Engineer: A tryptophan stands out near the N-terminus of our target, LRR-7030 from the gambiae species complex, shown here as what may be a single domain.

Target: MATVSFAYNRLKTVDFCQWEQVTNLTFISFLSNELTSVPNCINRLTNLTAVSFMSNQLNSVTMDAFADMDNLTSLYLSYNNIRSITVHEGRYPKQLQQLFLRGNKHKCDNHLFGQPFCSVDIDFKPSSRTSDWSRNENALKRQLSIIV

Starting 74-residue minibinder: MTLEEAKERQKERKEEFPGKFFVIFKNNGDYMVGMLDSEEDVEFAREKYEAYKRGESSFYVDPELFEEFLEENE

A model of the two together, with the target as the first chain:
């Protein structure tokens, strides 16, 4: 229902732990800031369906930060400095359908489940079952912590 | 950003996008300029401001700056 953009603010850190839970926000953008970490307590914004950290300075991401965000379907992490994404069992946004990773610094090392992993967008939709990725969708969510 | 930087940024963004709403938010001792696309977004900010005035919550924006925002965007 409600959207907000904090694009181009030169933000280095953001902290939502002092925010009262905001049930109306469905999209928030931090496009083109200087964030080095995912904002603390962003998962208090439980109605978010999408959040963008595009063009920041993130080095690593732990999906725990988005745990319990049961409406989150899209996460934009493109054009950061991400070298690793960690996924702990049960500690991730369970409805996530798209993870945008283009333009990060992971190396395209060895194959993961027979697929090369590079800084690429990942689609978890069932209709994308024409590749090995679709056969390993749930396993891929668990294995994201070993990518990069 | 500082408050002075945020006020300058707010003016700059309003000139670029005169049909959008730009509100200054507090964030842990700093300020940031949020773009609000709709009256629903503005209503959210107003609800937080009214709760602050009643002593029921903190408010993320300087109250005087938010009052100025409301007057300018009637």
């Amino acid at each position: 229902m409600a959207t907000v953009s904090f694009a181009y603010n030169r933000l280095k850190t953001v902290d939502f732990c002092q925010w009262e839970q905001v049930t109306n926000l469905t999209f928030i953008s931090f496009l083109s800031n200087e964030l080095t970490s995912v904002p603390n307590c962003i998962n208090r914004l439980t109605n978010l369906t999408a959040v963008s950290f595009m063009s920041n300075q993130l080095n690593s991401v732990t999906m725990d930060a988005f745990a319990d965000m049961d409406n989150l379907t899209s996460l934009y992490l493109s054009y950061n400095n991400i070298r690793s994404i960690t996924v702990h069992e049960g500690r991730y946004p369970k409805q996530l359908q798209q993870l945008f990773l283009r333009g990060n610094k992971h190396k395209c090392d060895n194959h993961l489940f027979g697929q090369p992993f590079c800084s690429v967008d990942i689609d978890f939709k069932p209709s994308s079952r024409t590749s090995d990725w679709s056969r390993n969708e749930n396993a891929l969510k668990r294995q994201l912590s070993i990518i990069v | 950003m500082t408050l002075e930087e945020a006020k300058e940024r707010q003016k700059e963004r309003k000139e670029e996008f005169p049909g959008k709403f730009f509100v200054i938010f507090k964030n842990n001792g700093d300020y940031m300029v949020g773009m609000l696309d709709s009256e629903e977004d503005v209503e959210f900010a107003r609800e937080k401001y009214e709760a602050y005035k009643r002593g029921e919550s903190s408010f993320y924006v300087d109250p005087e700056l938010f009052e100025e925002f409301l007057e300018e965007n009637e």

What are we judging by?

Analyst: Structures and effects on binding are all computed from modelled interfaces, not measured. Each mutant is compared with the baseline, the best design so far.

Engineer: What about the binder's Phe44→Leu in helix 2, with Glu56→Ala in a loop?

Analyst: The prediction is essentially unchanged, so the start remains the baseline. Neither design settles into a reliable pose.

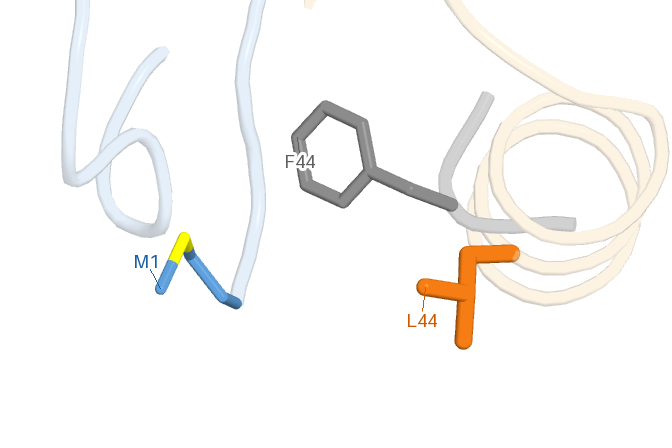
Phe44→Leu near target Met1, with the old side chain gray, the new one orange and target residues blue. Dashes in these pictures mark polar contacts in a single prediction; the discussion ignores those that don't recur across predictions.

Engineer: Met1→Arg at the binder's tip, with Met35→Val in strand 2?

Analyst: That ranks worse. With the pose still uncertain, no contact explains why.

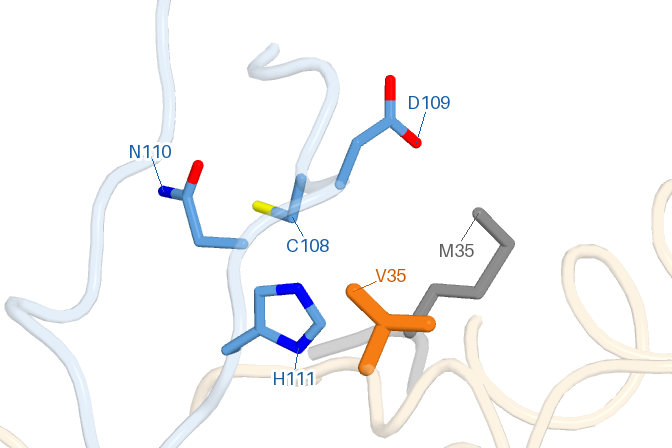
Met35→Val with target Cys108, Asp109, Asn110 and His111.

Engineer: Gly34→Arg, also in strand 2?

Analyst: It is predicted to weaken binding. A long, charged side chain is added, but its placement is unreliable.

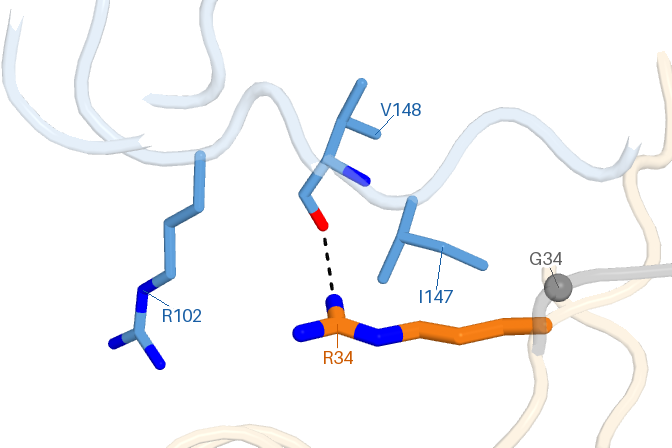
Gly34→Arg with target Arg102, Ile147 and Val148.

Engineer: Gly34→Tyr with Glu56→Ser?

Analyst: Another predicted loss, again without a dependable pose. Position 34 may have little room, though this mutant doesn't isolate that.

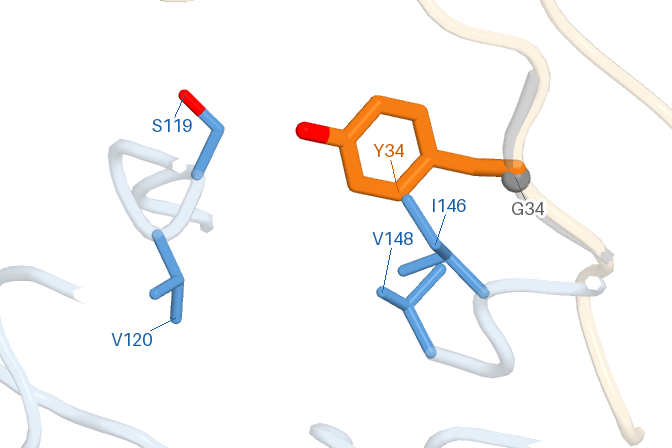
Gly34→Tyr with target Ser119, Val120, Ile146 and Val148.

Engineer: Asn27→Trp in strand 1 and Glu40→Trp in helix 2?

Analyst: They come out behind in the prediction. The added aromatic surface yields no convincing docking.

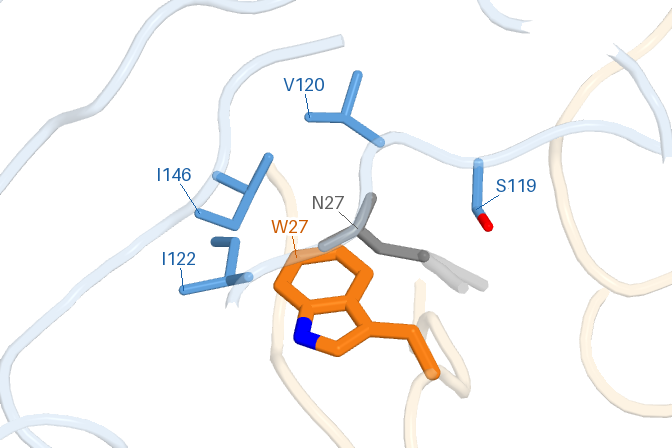
Asn27→Trp with target Ser119, Val120, Ile122 and Ile146.

Engineer: Val33→Pro in strand 2, with Ser58→Lys in a loop?

Analyst: A large predicted gain, and both enter the baseline. A well-defined pose appears on the target's N-terminal stretch. Pro33 rests against target Asn9 and makes a backbone hydrogen bond to it, while Lys58 lies against target Glu20. Proline may fix the strand's shape, and lysine suits an acidic neighbor, but their contributions can't be separated.

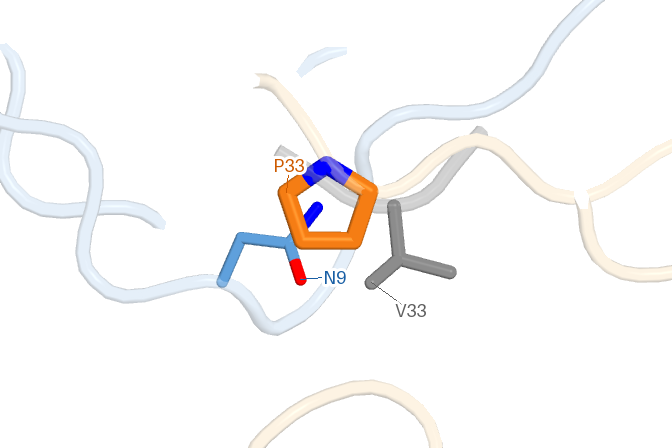
Val33→Pro beside target Asn9.

Engineer: Pro33→Val, with Asp37→Ser in the loop after that strand?

Analyst: This ranks worse. Valine keeps the backbone bond to target Asn9 but loses the packing, and binder Arg9 and Arg13 also lose contacts. Either residue at 37 only grazes target Thr3. That suggests the proline's fit matters, without proving it.

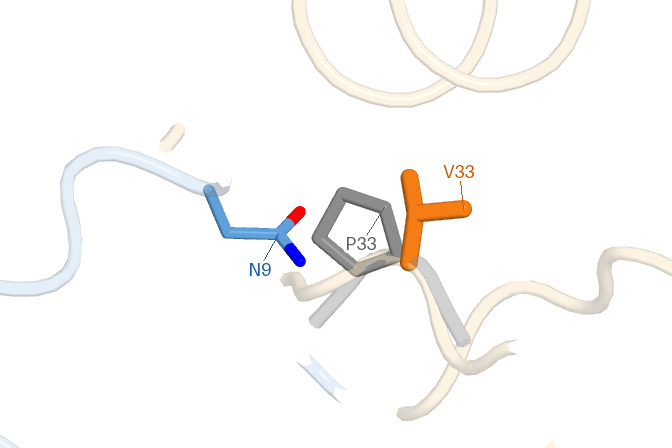
Pro33→Val beside target Asn9.

Engineer: Glu40→Val alone?

Analyst: It is predicted to destabilize the complex. Glutamate only brushes target Met1, and valine has no steady partner. Strand 1 gains contacts with target Trp19 and Gln21, but binder Asp41 loses its hydrogen bonds to target Thr3, and binder Met32 leaves target Leu11. The cost may therefore be indirect.

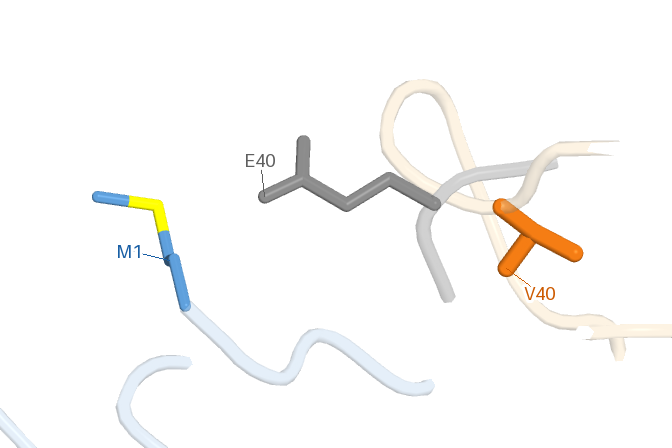
Glu40→Val near target Met1.

Engineer: Arg13→Pro in helix 1, with Phe44→Tyr?

Analyst: The pair falls far behind in the prediction. Arg13's hydrogen bonds to the backbone of target Ser5 and Ala7 vanish, and proline, which can also disrupt a helix, offers no replacement. The ring at 44 keeps target Ala2 but trades Asn24 for Met1. Either mutation could be responsible.

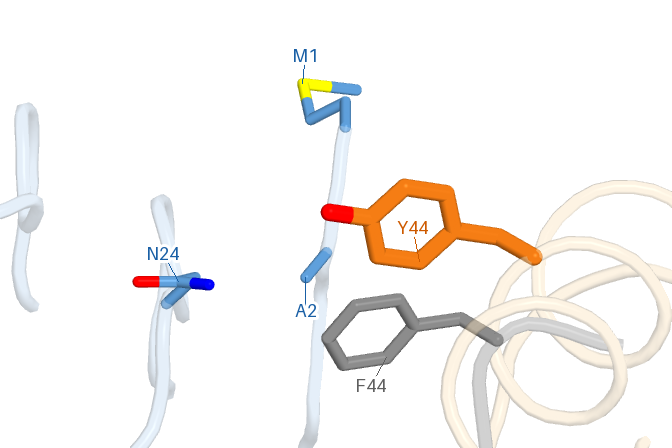
Phe44→Tyr with target Met1, Ala2 and Asn24.

Engineer: Arg9→Asn in helix 1, with Asn27→Lys?

Analyst: A large predicted loss, and the pose becomes uncertain. Binder Arg9 sits near the like charge of target Arg10, but it also lies along Tyr8 and Asn9 and bonds to Tyr8's backbone. Asparagine may be too short for that. Binder Asn27 only skims target Asp15 and Trp19, though lysine there could share the blame.

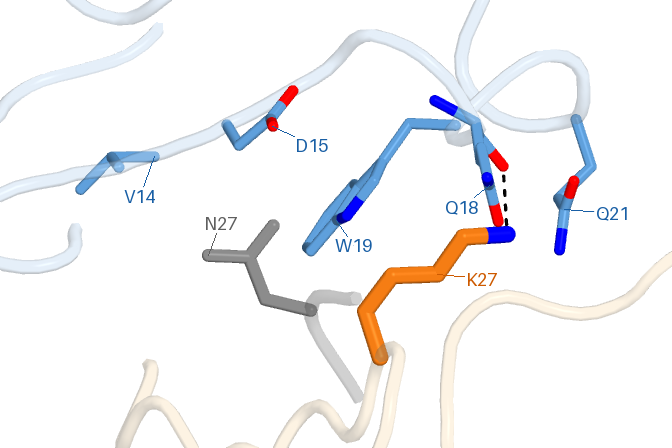
Asn27→Lys with target Val14, Asp15, Gln18, Trp19 and Gln21.

Engineer: Asp41→Trp in helix 2?

Analyst: That is predicted to strengthen binding and joins the baseline. Aspartate's hydrogen bonds to target Thr3 give way to an indole against target Leu25, and covering that nonpolar side chain plausibly repays them. Binder Asn27 also gains a bond to target Thr13's backbone, and binder Arg9 no longer crowds target Arg10.

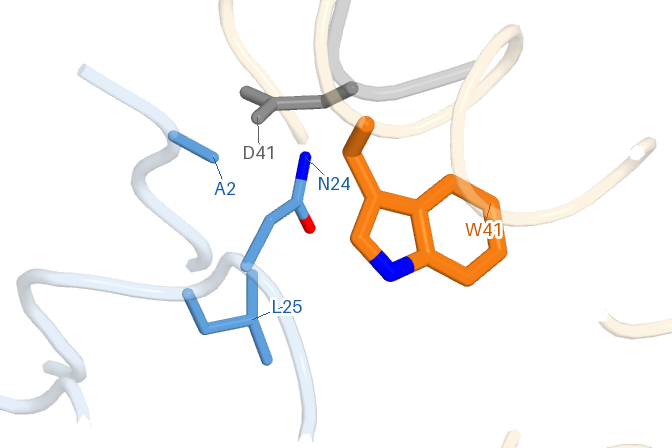
Asp41→Trp with target Ala2, Asn24 and Leu25.

Engineer: Pro33→Thr with Glu40→Arg?

Analyst: They rank far worse, and no reliable pose survives. In the baseline, Pro33 fits against target Asn9, while Glu40 bonds to target Met1's backbone and, through its own backbone, to Asn24. Loosening the strand or reversing that charge could each do harm.

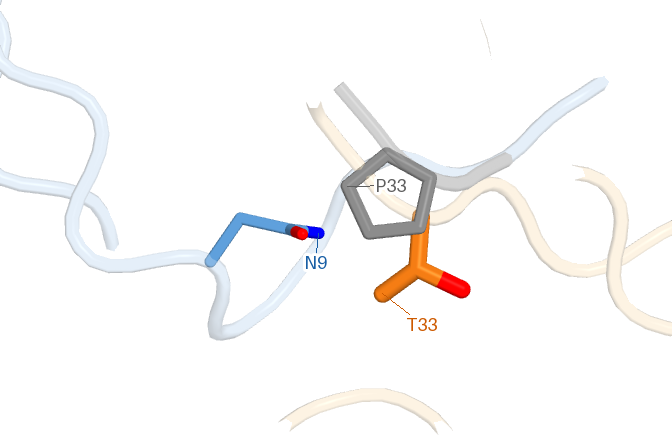
Pro33→Thr near target Asn9.

Engineer: Trp41→Gln?

Analyst: It comes out behind in the prediction. Glutamine bonds to target Thr3's backbone but gives up Leu25. The pose shifts, and binder Asn27 and Asn28 lose contacts with target Thr13 and Asp15. As with aspartate, a polar bond seems a poor substitute for the ring.

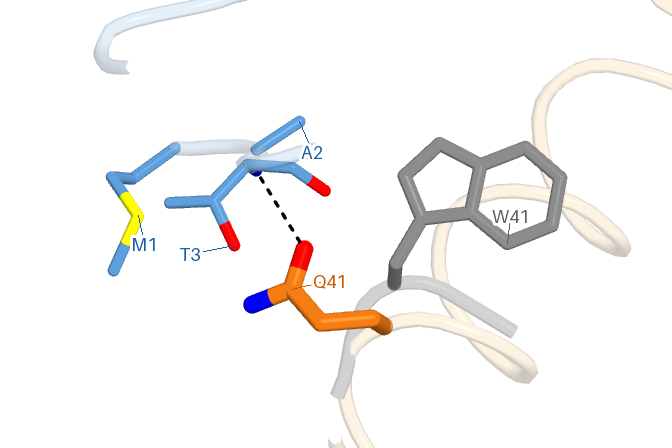
Trp41→Gln with target Met1, Ala2 and Thr3.

Engineer: Ala45→Leu and Lys48→Arg, both in helix 2?

Analyst: They are predicted to stabilize the complex, and both carry into the baseline. Lysine hardly reaches target Glu20, whereas arginine, with its broad hydrogen-bonding tip, lies against target Gln21 and bonds to it. Binder Trp41 adds contact with target Ala2, and binder Tyr60 bonds to Glu20's backbone. Neither residue at 45 steadily touches the target, so arginine is the more visible explanation, though leucine could help by bracing the binder.

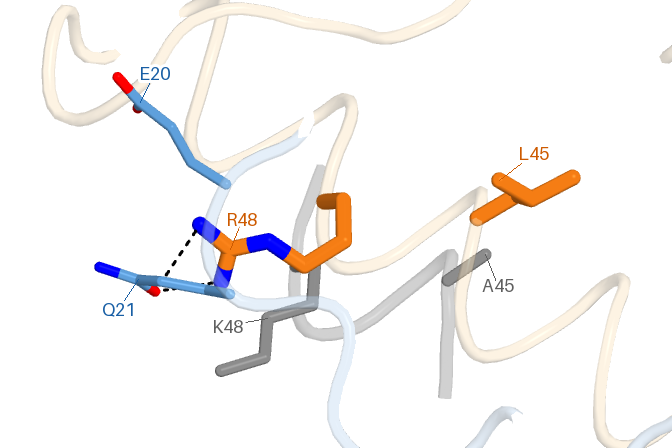
Lys48→Arg and Ala45→Leu with target Glu20 and Gln21.

Engineer: Arg13→Leu with Phe44→Leu?

Analyst: The predicted loss is large. Phenylalanine sits against target Val22 and Asn24, which the smaller leucine scarcely reaches. Position 13 loses only a faint touch on target Tyr8. The visible change is at 44, but the effect belongs to the pair.

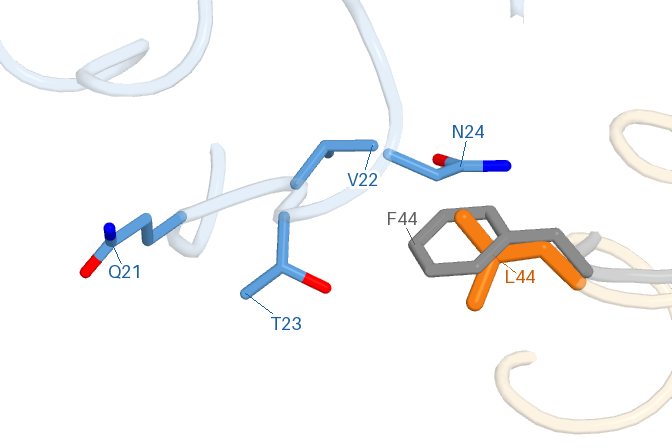
Phe44→Leu with target Gln21, Val22, Thr23 and Asn24.

Engineer: Trp41→Gln on the current baseline?

Analyst: Here it is predicted to weaken binding sharply. Tryptophan now spans target Ala2, Thr3, Val4 and Leu25 and bonds to Thr3's backbone. Glutamine keeps only Thr3, and binder Asp37 loses its own hold on that threonine. The ring appears to support its neighbor as well as cover nonpolar surface.

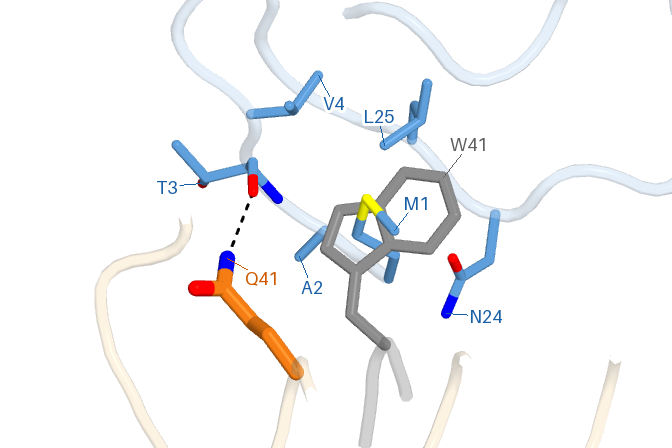
Trp41→Gln with target Met1, Ala2, Thr3, Val4, Asn24 and Leu25.

Engineer: And Trp41→Gln together with Phe44→Leu?

Analyst: That ranks worse than the baseline, though by less than glutamine alone. Gln41 bonds to the backbone of target Met1 and Thr3, and both new side chains meet Ala2, but they leave Val4, Leu25, Val22 and Asn24. The rearrangement may partly compensate, so Phe44→Leu is evidently no fixed penalty.

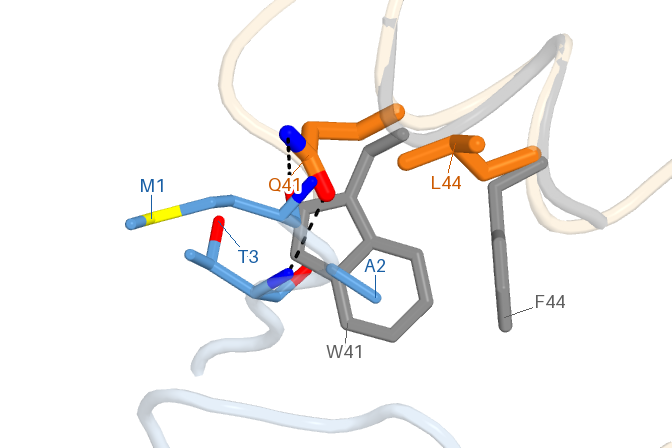
Trp41→Gln and Phe44→Leu with target Met1, Ala2 and Thr3.

Engineer: Which design is best overall?

Analyst: The one carrying Val33→Pro, Asp41→Trp, Ala45→Leu, Lys48→Arg and Ser58→Lys. It ranks far better than the start, with a confidently predicted interface.

Final sequence: MTLEEAKERQKERKEEFPGKFFVIFKNNGDYMPGMLDSEEWVEFLRERYEAYKRGESKFYVDPELFEEFLEENE

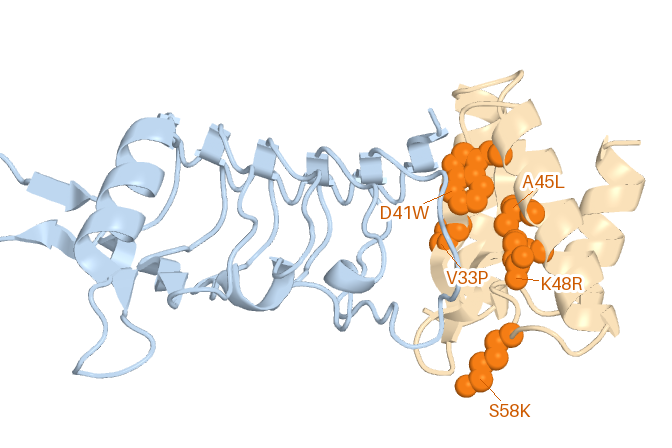
The final complex, with the target pale blue, the binder pale orange and side chains that differ from the start as orange spheres.

Engineer: So what does this target want from a binder?

Analyst: The predictions favor pairing backbones with its N-terminal strand, binder Met35 with target Ser5 and Asp37 with Thr3, then covering the nonpolar surface nearby. The clearest preference is tryptophan at binder position 41, over target Ala2, Val4 and Leu25. Binder Phe25 and Tyr60 flank target Trp19, and Met32 meets target Phe6, Leu11, Val14 and Phe16, though none of those is varied here.

Paired mutations suggest proline at 33 against target Asn9, phenylalanine at 44 against Val22 and Asn24, and long basic side chains at 9, 48 and 58, reaching target Tyr8, Gln21 and Gln18 in the final model. The predictions disfavor aspartate or glutamine at 41, valine in place of Glu40 and, judging only from the uncertain starting pose, bulk at 34. Replacing Arg13 also fares poorly, though always alongside a change at 44.